The starting design was a nanobody directed at a bacterial MoaD/ThiS family protein, and it sat against the target using all three complementarity-determining regions (CDRs) and part of its framework. All structures and outcomes here are computed, with no experimental affinity measurements behind them.

Target sequence: MKVIVESNLHISTLFEPPMEVELEGDGSLQSLLARLNERCRSIRFLEGGSVGDDVHEIVVNGQDLFSMPQGLDTPLREGDRVKVEVYMDPLGGG

Starting nanobody sequence: QVQLVESGGGLVQAGGSLRLSCTASGRTDSIKVVAWFRQAPGKERDRVSAIRLSPPLTWYHDSVKGRFTISRDNAKNTVYLQMNSLKPEDTAVYYCAAASYRGAGGASEFAYWGQGTQVTVSS

Structure prediction before any mutation:
């Protein structure tokens, strides 16, 4: 399935939101973050089974992750819009 | 590291009330979200209520809205769950959990857990 990823992060050739991301496995939010780690190794989207330290905010179809009791196990669906915002300084002032 | 200790569980009749406490110690300045989870026998652990410490926000599972209230006392590093109008269906082991990510939602995102306290609601 495919979801649409939005973000404040833009890295030419590696991470160019808004972008379609193909999900494999169980189609969960965790699967998406793992996919983003593979796409862009300089950002820790998922770390040790939880949201990585570089991530400031995750919003799924306009809903903040805090309000989603399944958390990273939340199933995604075809065409879902997932916003992943990163800290302004997580890249060491980059 | 962070240690969490729950208290306040027990046996109560249906319609009664209990107040659970979760006291944190250690490096508590890293905590962004505290949540209460519960697990009944043979069931998965479910999030009952959560509080984000800054900016403040609370969350309640639909099954407890209007009956349960989560609150905090920063001076004591303690989060409370006031449980009113208890039902037999509320019977479970209740766990306090803490996370350093302000958007923590599901159980896997919580790094620190208490030992659990039994709540039993008799009919």
């Amino acid at each position: 399935m495919k979801v649409i990823v939005e973000s404040n992060l833009h890295i030419s050739t590696l991470f160019e939101p808004p972008m379609e991301v193909e999900l494999e496995g169980d189609g969960s939010l965790q699967s998406l973050l793992a996919r983003l780690n593979e796409r862009c190794r300089s950002i820790r989207f998922l770390e040790g089974g939880s949201v990585g330290d570089d991530v400031h905010e995750i919003v799924v179809n306009g809903q903040d992750l805090f309000s989603m009791p399944q958390g990273l196990d939340t199933p995604l669906r075809e065409g879902d819009r997932v916003k992943v915002e990163v800290y302004m300084d997580p890249l060491g002032g980059g | 590291q962070v240690q969490l200790v729950e208290s306040g569980g027990g046996l109560v009749q249906a319609g009664g009330s209990l107040r659970l406490s979760c006291t944190a110690s250690g490096r508590t300045d890293s905590i962004k979200v505290v949540a209460w989870f519960r697990q009944a026998p043979g069931k998965e652990r479910d999030r009952v209520s959560a509080i984000r410490l800054s900016p403040p926000l609370t969350w309640y599972h639909d099954s407890v809205k209007g009956r349960f209230t989560i609150s905090r006392d920063n001076a004591k590093n303690t989060v409370y769950l006031q449980m009113n109008s208890l039902k037999p269906e509320d019977t479970a082991v209740y766990y306090c959990a803490a996370a350093s990510y302000r958007g923590a939602g599901g159980a896997s995102e919580f790094a620190y857990w208490g030992q659990g306290t039994q709540v039993t609601v008799s009919s």

Residues are numbered sequentially along each chain, not by an antibody scheme. Phe66, in a helix of the target, was surrounded by the binder's Val33 (CDR1) and Ala50, Arg52, Leu57 and Trp59 (CDR2). Its backbone formed hydrogen bonds with the binder's Arg47 (framework) and Gly103 (CDR3). Trp59 also reached target Ser67 and Pro69, while Tyr101 and Glu109 of CDR3 extended the interface to target Val51, Ile58, Gly71 and Leu72. Each step made one change to the parent sequence, the best design up to that point, and was compared with it.

The first step was A107P, at a CDR3 alanine with no consistent target contact. In the A107P variant, predicted recognition of the target was intact, and the parent sequence was kept. The proline only grazed target Pro69. The loop apparently tolerated a more rigid residue here, but so light a contact added little.

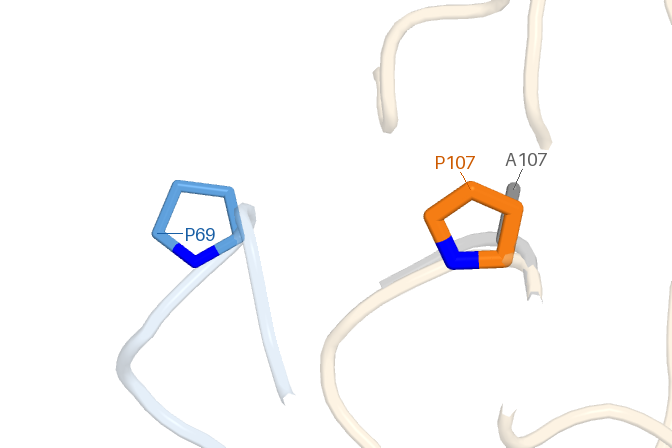
A107P beside target Pro69, with the old side chain in gray, the new one in orange and target residues in blue. Only one of the repeated predictions is pictured each time, with dashes for its possible hydrogen bonds; some don't hold up in repeat predictions, and the text doesn't count them.

R52E reversed the charge of the CDR2 arginine that lay against target Phe66. With the binder carrying R52E, the complex was predicted to be less stable, and the change was dropped. No reliable binding arrangement emerged. Glutamate is shorter than arginine and would bring a negative charge near target Asp64, either of which could have been unfavorable.

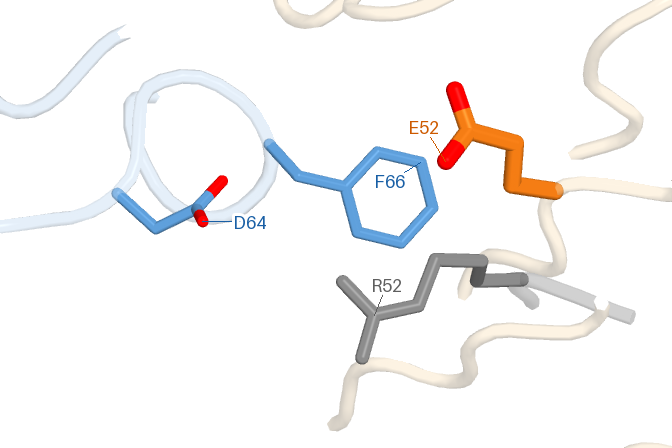
R52E with target Asp64 and Phe66.

Y101L replaced the CDR3 tyrosine that contacted target Val51 and hydrogen-bonded to the backbone of target Ile58. After Y101L, the binder was expected to bind more loosely, so the tyrosine stayed. The variant could not be placed on the target with confidence. Leucine is hydrophobic but lacks the tyrosine's broad ring and hydroxyl, which suggested that hydrophobicity alone was insufficient.

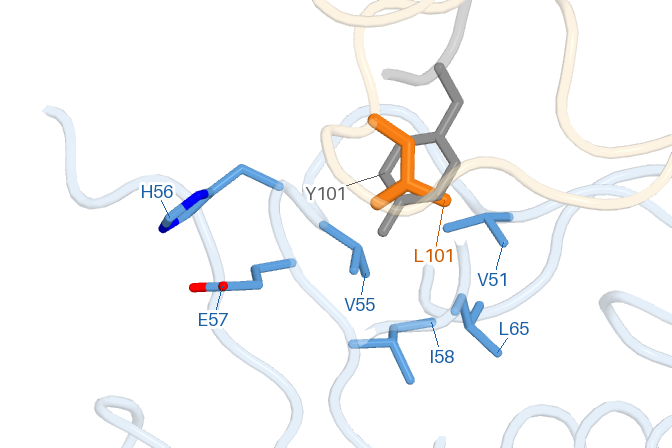
Y101L among target Val51, His56, Ile58 and Leu65.

The binder was next altered by D29S, at a CDR1 aspartate that made no lasting contact with the target. Its modelled grip remained about as it was, and the change was not adopted. Serine made no lasting contact either, so this charge probably mattered little to the interface.

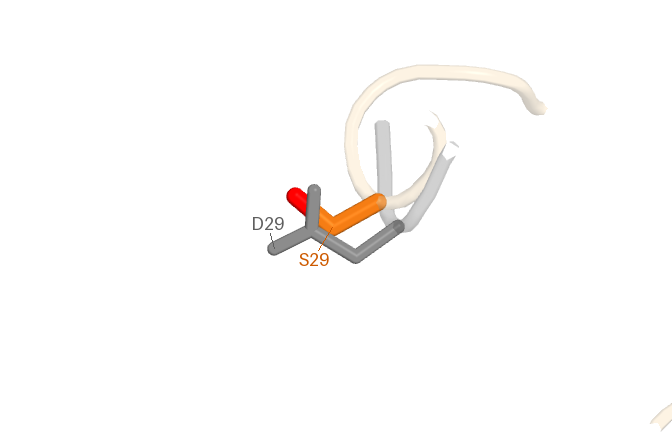
D29S, with no target residue near enough to be drawn.

L57E placed a negative charge in CDR2, where leucine had rested against target Phe66. In the L57E variant, predicted recognition was better, and it became the parent sequence. The glutamate still met Phe66, presumably through its methylene groups, and the binder's Arg102 gained a contact with target His56. A small shift in how the nanobody sat may have contributed, although the contacts did not establish why glutamate was preferred.

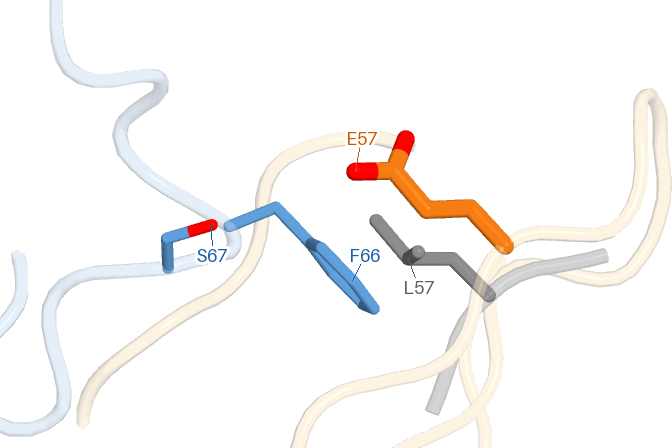
L57E next to target Phe66 and Ser67.

G103L added a side chain to the CDR3 glycine whose backbone was hydrogen-bonded to that of target Phe66. Once the binder acquired G103L, the computed complex was less stable, and the change was discarded. The leucine touched the target's Glu57, but the backbone hydrogen bond disappeared, as did the contact between binder Arg102 and target His56. Glycine probably allowed a close approach of the two backbones that leucine obstructed.

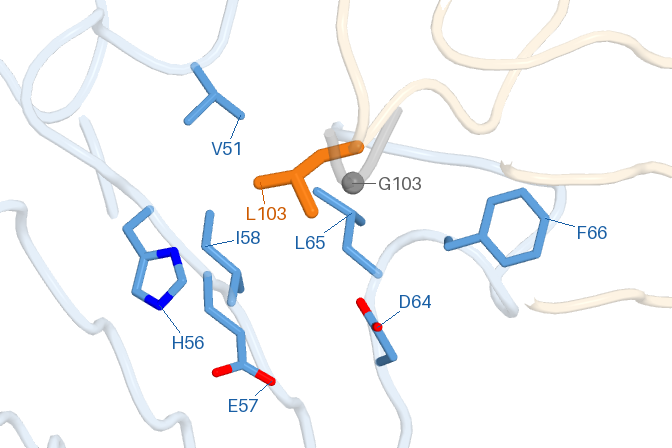
G103L with target His56, Glu57 and Phe66.

E109N altered the CDR3 glutamate that lay along target Gly71 and Leu72 and hydrogen-bonded to the Leu72 backbone. After E109N, predicted binding was much looser, and the parent sequence stood. The model gave no dependable position for the binder. A carboxylate is a strong acceptor for a backbone NH, and the shorter, neutral asparagine may have lacked the reach or the charge to replace it.

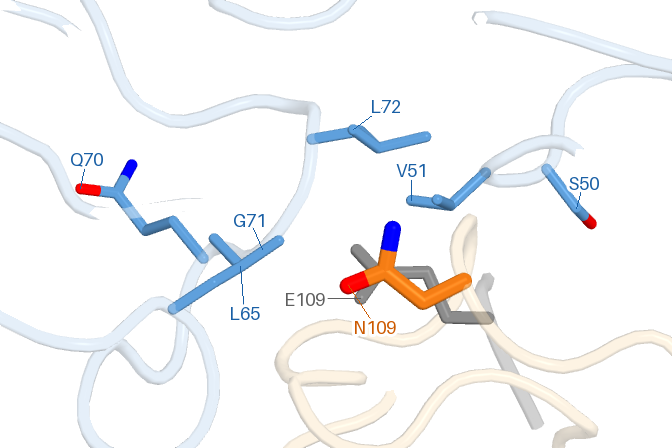
E109N near target Gln70, Gly71 and Leu72.

V33I enlarged the CDR1 valine that touched target Phe66. The binder's predicted grip was thereby loosened, and valine was retained. Isoleucine still contacted Phe66, so the loss was not one of a missing partner. Its extra carbon may have crowded a pocket that already fitted the phenyl ring closely.

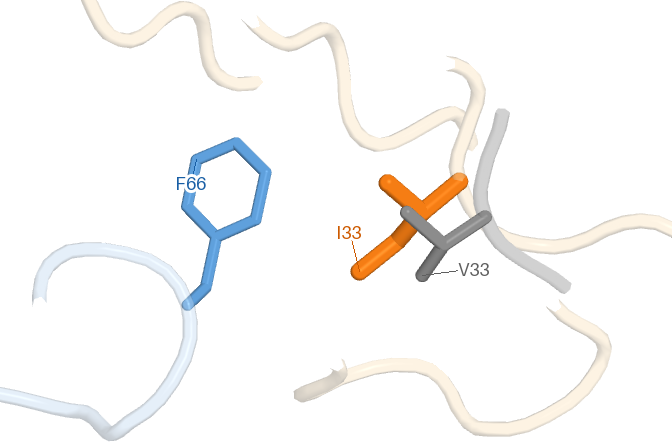
V33I against target Phe66.

R52Y replaced the binder's Arg52, which in the current parent sequence both contacted target Phe66 and formed a salt bridge with target Asp64. In the R52Y variant, computed recognition was much poorer, and the change was rejected. The placement of the binder became uncertain. Tyrosine could in principle pack with Phe66 but cannot form a salt bridge, so this result, like that of R52E, pointed to a need for arginine's charge or flexible length.

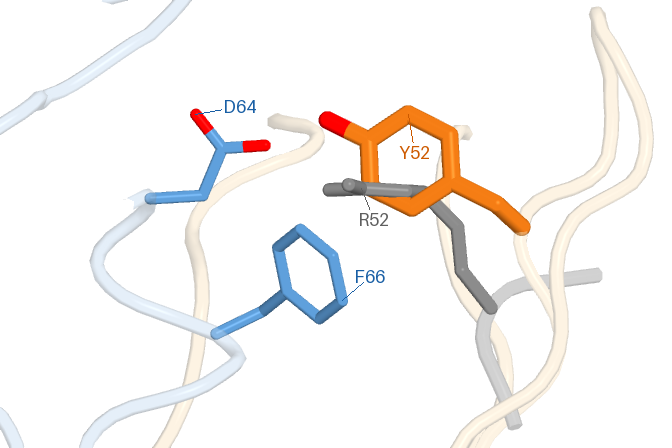
R52Y with target Asp64 and Phe66.

G106E was made at a CDR3 glycine that lightly brushed the target loop from Met68 to Gly71. With G106E in the binder, the complex was expected to be far less stable, and glycine was kept. No convincing complex was obtained. Light as its contacts were, the glycine may have occupied a spot with no room for a side chain, or adopted a backbone conformation difficult for other residues.

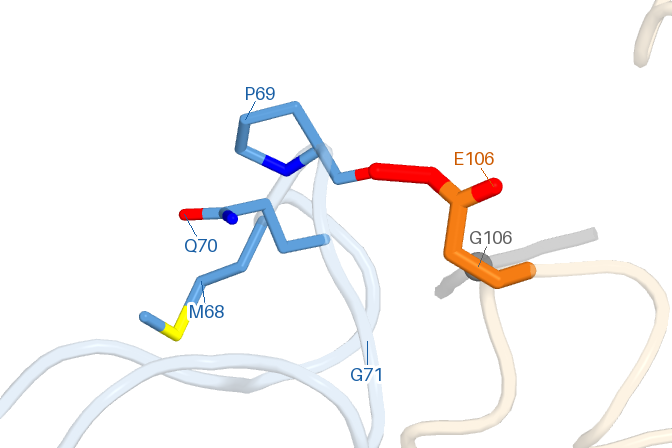
G106E beside target Met68, Pro69, Gln70 and Gly71.

E57Y exchanged the binder's Glu57, which contacted target Phe66, for an aromatic residue. After E57Y, the binder was predicted to bind far more loosely, so Glu57 remained. The variant had no well-defined position on the target. Since both leucine and glutamate had been accommodated, the bulk of the rigid ring was a more plausible cause than the loss of charge alone.

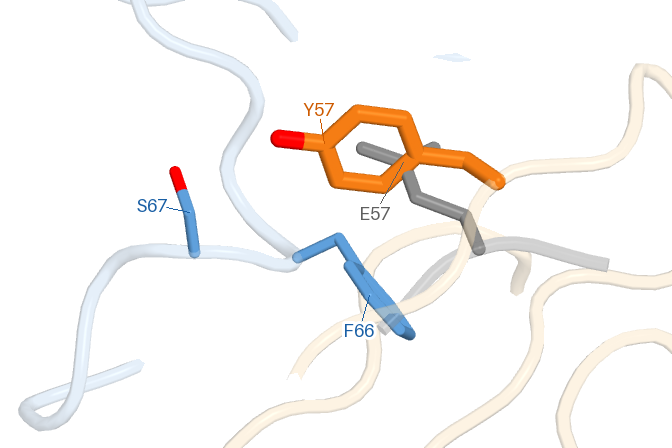
E57Y next to target Phe66 and Ser67.

The binder was then altered by R102H, at the CDR3 arginine that leaned on target His56. Its modelled grip tightened, and the change joined L57E in the parent sequence. The histidine hydrogen-bonded to the backbone of His56, and the neighboring binder residue Tyr101 gained a hydrogen bond to the same backbone. The more compact side chain probably let CDR3 settle against this target strand.

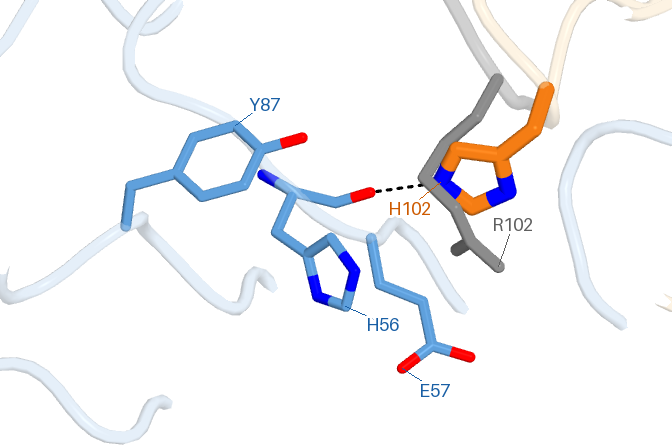
R102H with target His56, Glu57 and Tyr87.

Y101W replaced the binder's Tyr101, which now contacted target Val51 and bonded to the backbone of target His56. In the Y101W variant, predicted recognition was essentially intact, and the parent sequence was left unchanged. Tryptophan preserved both interactions and also reached target Ile58 and Leu65. The site thus appeared to accept another aromatic residue capable of hydrogen bonding, although the wider contact brought no clear gain.

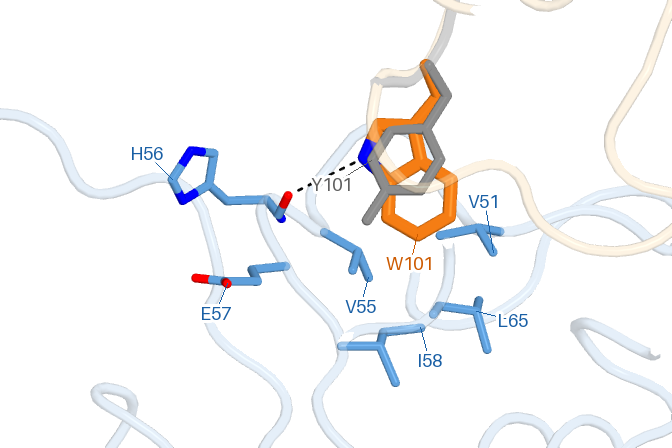
Y101W among target Val51, His56, Ile58 and Leu65.

R52N put a short amide in place of the CDR2 arginine that paired with target Asp64 and flanked target Phe66. With this change, the computed complex was much less stable, and arginine was again retained. The binding arrangement could not be resolved with confidence. Acidic, aromatic and neutral polar replacements had now all fared worse, consistent with a preference for a long, positively charged side chain.

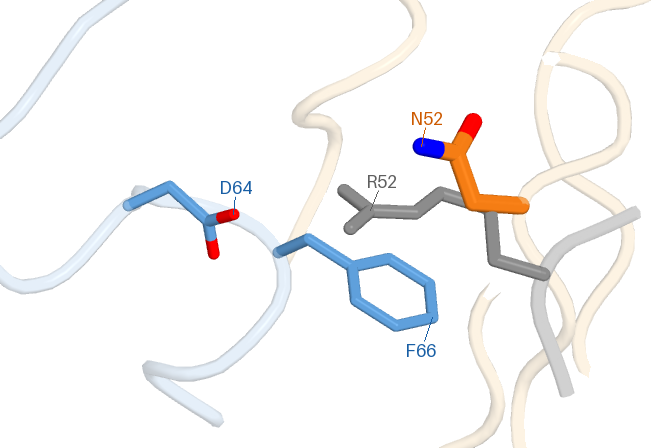
R52N with target Asp64 and Phe66.

V33F introduced a ring at the CDR1 valine adjoining target Phe66. After V33F, the binder was expected to bind much more loosely, and the change was set aside. No trustworthy placement was found. The penalty grew from isoleucine to phenylalanine, supporting the inference that larger residues here intruded on the space needed by Phe66.

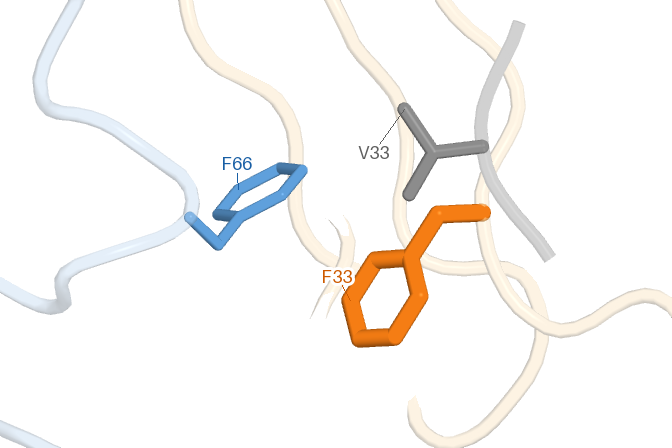
V33F against target Phe66.

G106S added a small polar side chain to the CDR3 glycine that skimmed target Met68, Pro69, Gln70 and Gly71. The binder's predicted grip was thereby greatly loosened, and the parent sequence was kept. Once more the binder could not be positioned reliably. Because serine is small and neutral, the shared problem with G106E was probably the loss of glycine itself rather than charge.

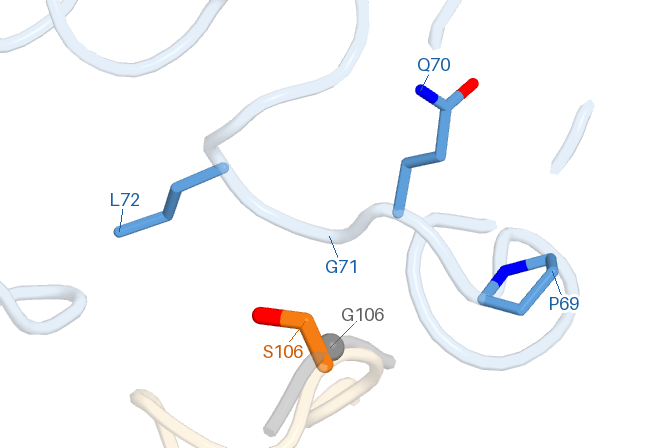
G106S beside target Pro69, Gln70, Gly71 and Leu72.

Y101Q substituted a flexible amide for the CDR3 tyrosine that met target Val51 and the backbone of target His56. In the Y101Q variant, modelled recognition was far poorer, and tyrosine stayed. Glutamine made only a glancing contact with Val51, and the hydrogen bond was lost. Alongside the leucine and tryptophan results, this suggested that a large aromatic ring was needed both to cover the hydrophobic patch and to hold the hydrogen bond in place.

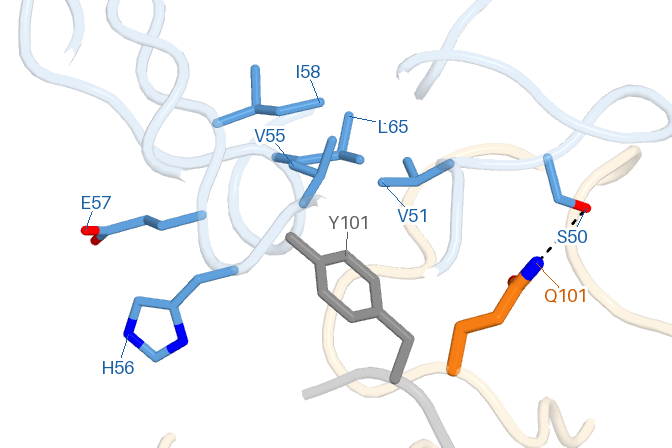
Y101Q among target Val51, His56, Ile58 and Leu65.

A111D added a negative charge at a CDR3 alanine with no persistent target contact. Once the binder acquired A111D, the complex was predicted to be more stable, and the change entered the parent sequence alongside L57E+R102H. The aspartate made no persistent contact either, so the contacts did not explain the gain. An indirect effect on the shape of CDR3 was one possibility.

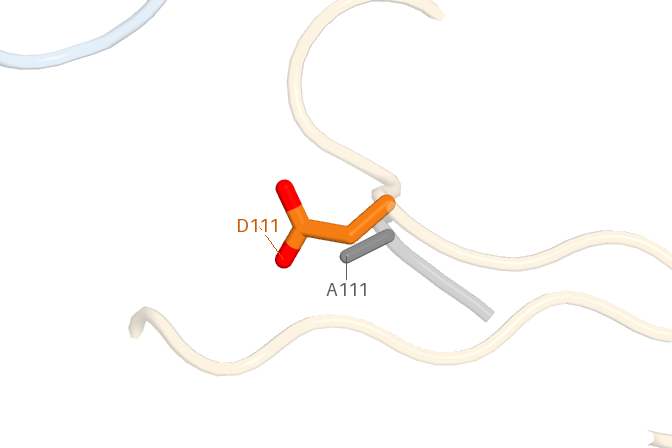
A111D, with no target residue close enough to be shown.

V34M lengthened a CDR1 valine that did not steadily touch the target. After V34M, the binder was expected to bind about as before, and the change was not carried forward. Methionine also stayed out of the interface, which probably explained why extra size was tolerated here but not at the adjacent Val33.

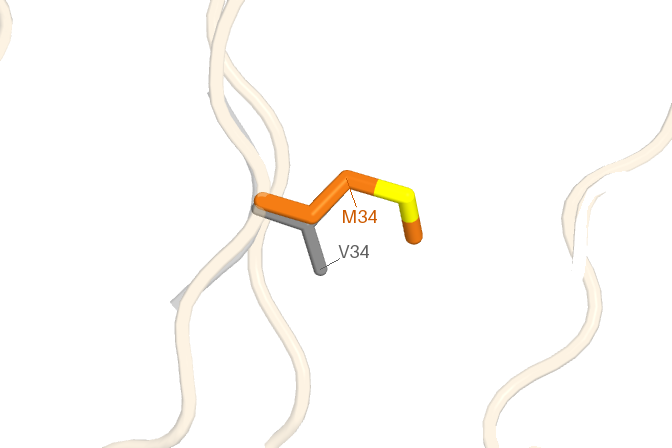
V34M, with no target residue within drawing range.

The best design overall carried L57E+R102H+A111D and was predicted to bind far better than the starting design, although confidence in its modelled interface was only moderate.

Final nanobody sequence: QVQLVESGGGLVQAGGSLRLSCTASGRTDSIKVVAWFRQAPGKERDRVSAIRLSPPETWYHDSVKGRFTISRDNAKNTVYLQMNSLKPEDTAVYYCAAASYHGAGGASEFDYWGQGTQVTVSS

This design kept the pocket around target Phe66, while binder Tyr101 and His102 each contacted target His56 and hydrogen-bonded to its backbone. Binder Arg52 still met Phe66, but its salt bridge with target Asp64 was not evident in this model. Binder Glu57 lay close to Asp64, a potentially unfavorable pairing of like charges.

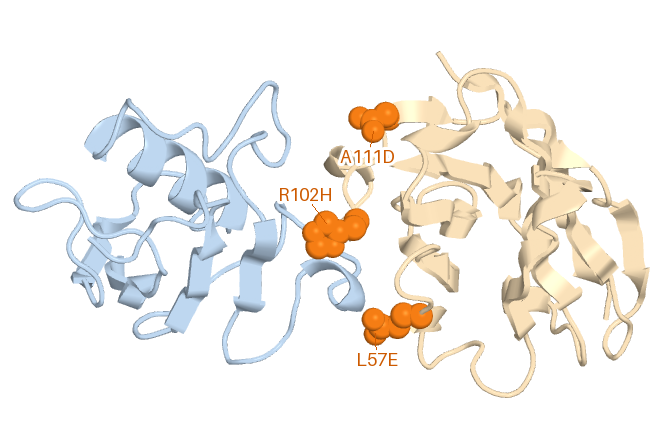
The whole final complex, with the target in pale blue, the binder in pale orange and the side chains that differ from the starting design as orange spheres.

Overall, the predictions favored a close-fitting pocket for target Phe66, built from a small hydrophobic valine at binder position 33, a long, cationic arginine at 52 and glutamate, in preference to leucine, at 57. Binder Arg47, Ala50 and Trp59 completed this region but were never varied. In CDR3, the predictions favored tyrosine or tryptophan at 101 for target Val51, histidine at 102 for the backbone of target His56, glutamate at 109 for the backbone of target Leu72, and glycine at 103 and 106, where the loop ran close to the target. Aspartate at 111 was preferred without a visible contact, while positions 29, 34 and 107 tolerated the changes tried. The predictions argued against adding bulk around Phe66, giving either glycine a side chain, removing the aromatic ring at 101, or trading Arg52 or Glu109 for shorter or uncharged residues.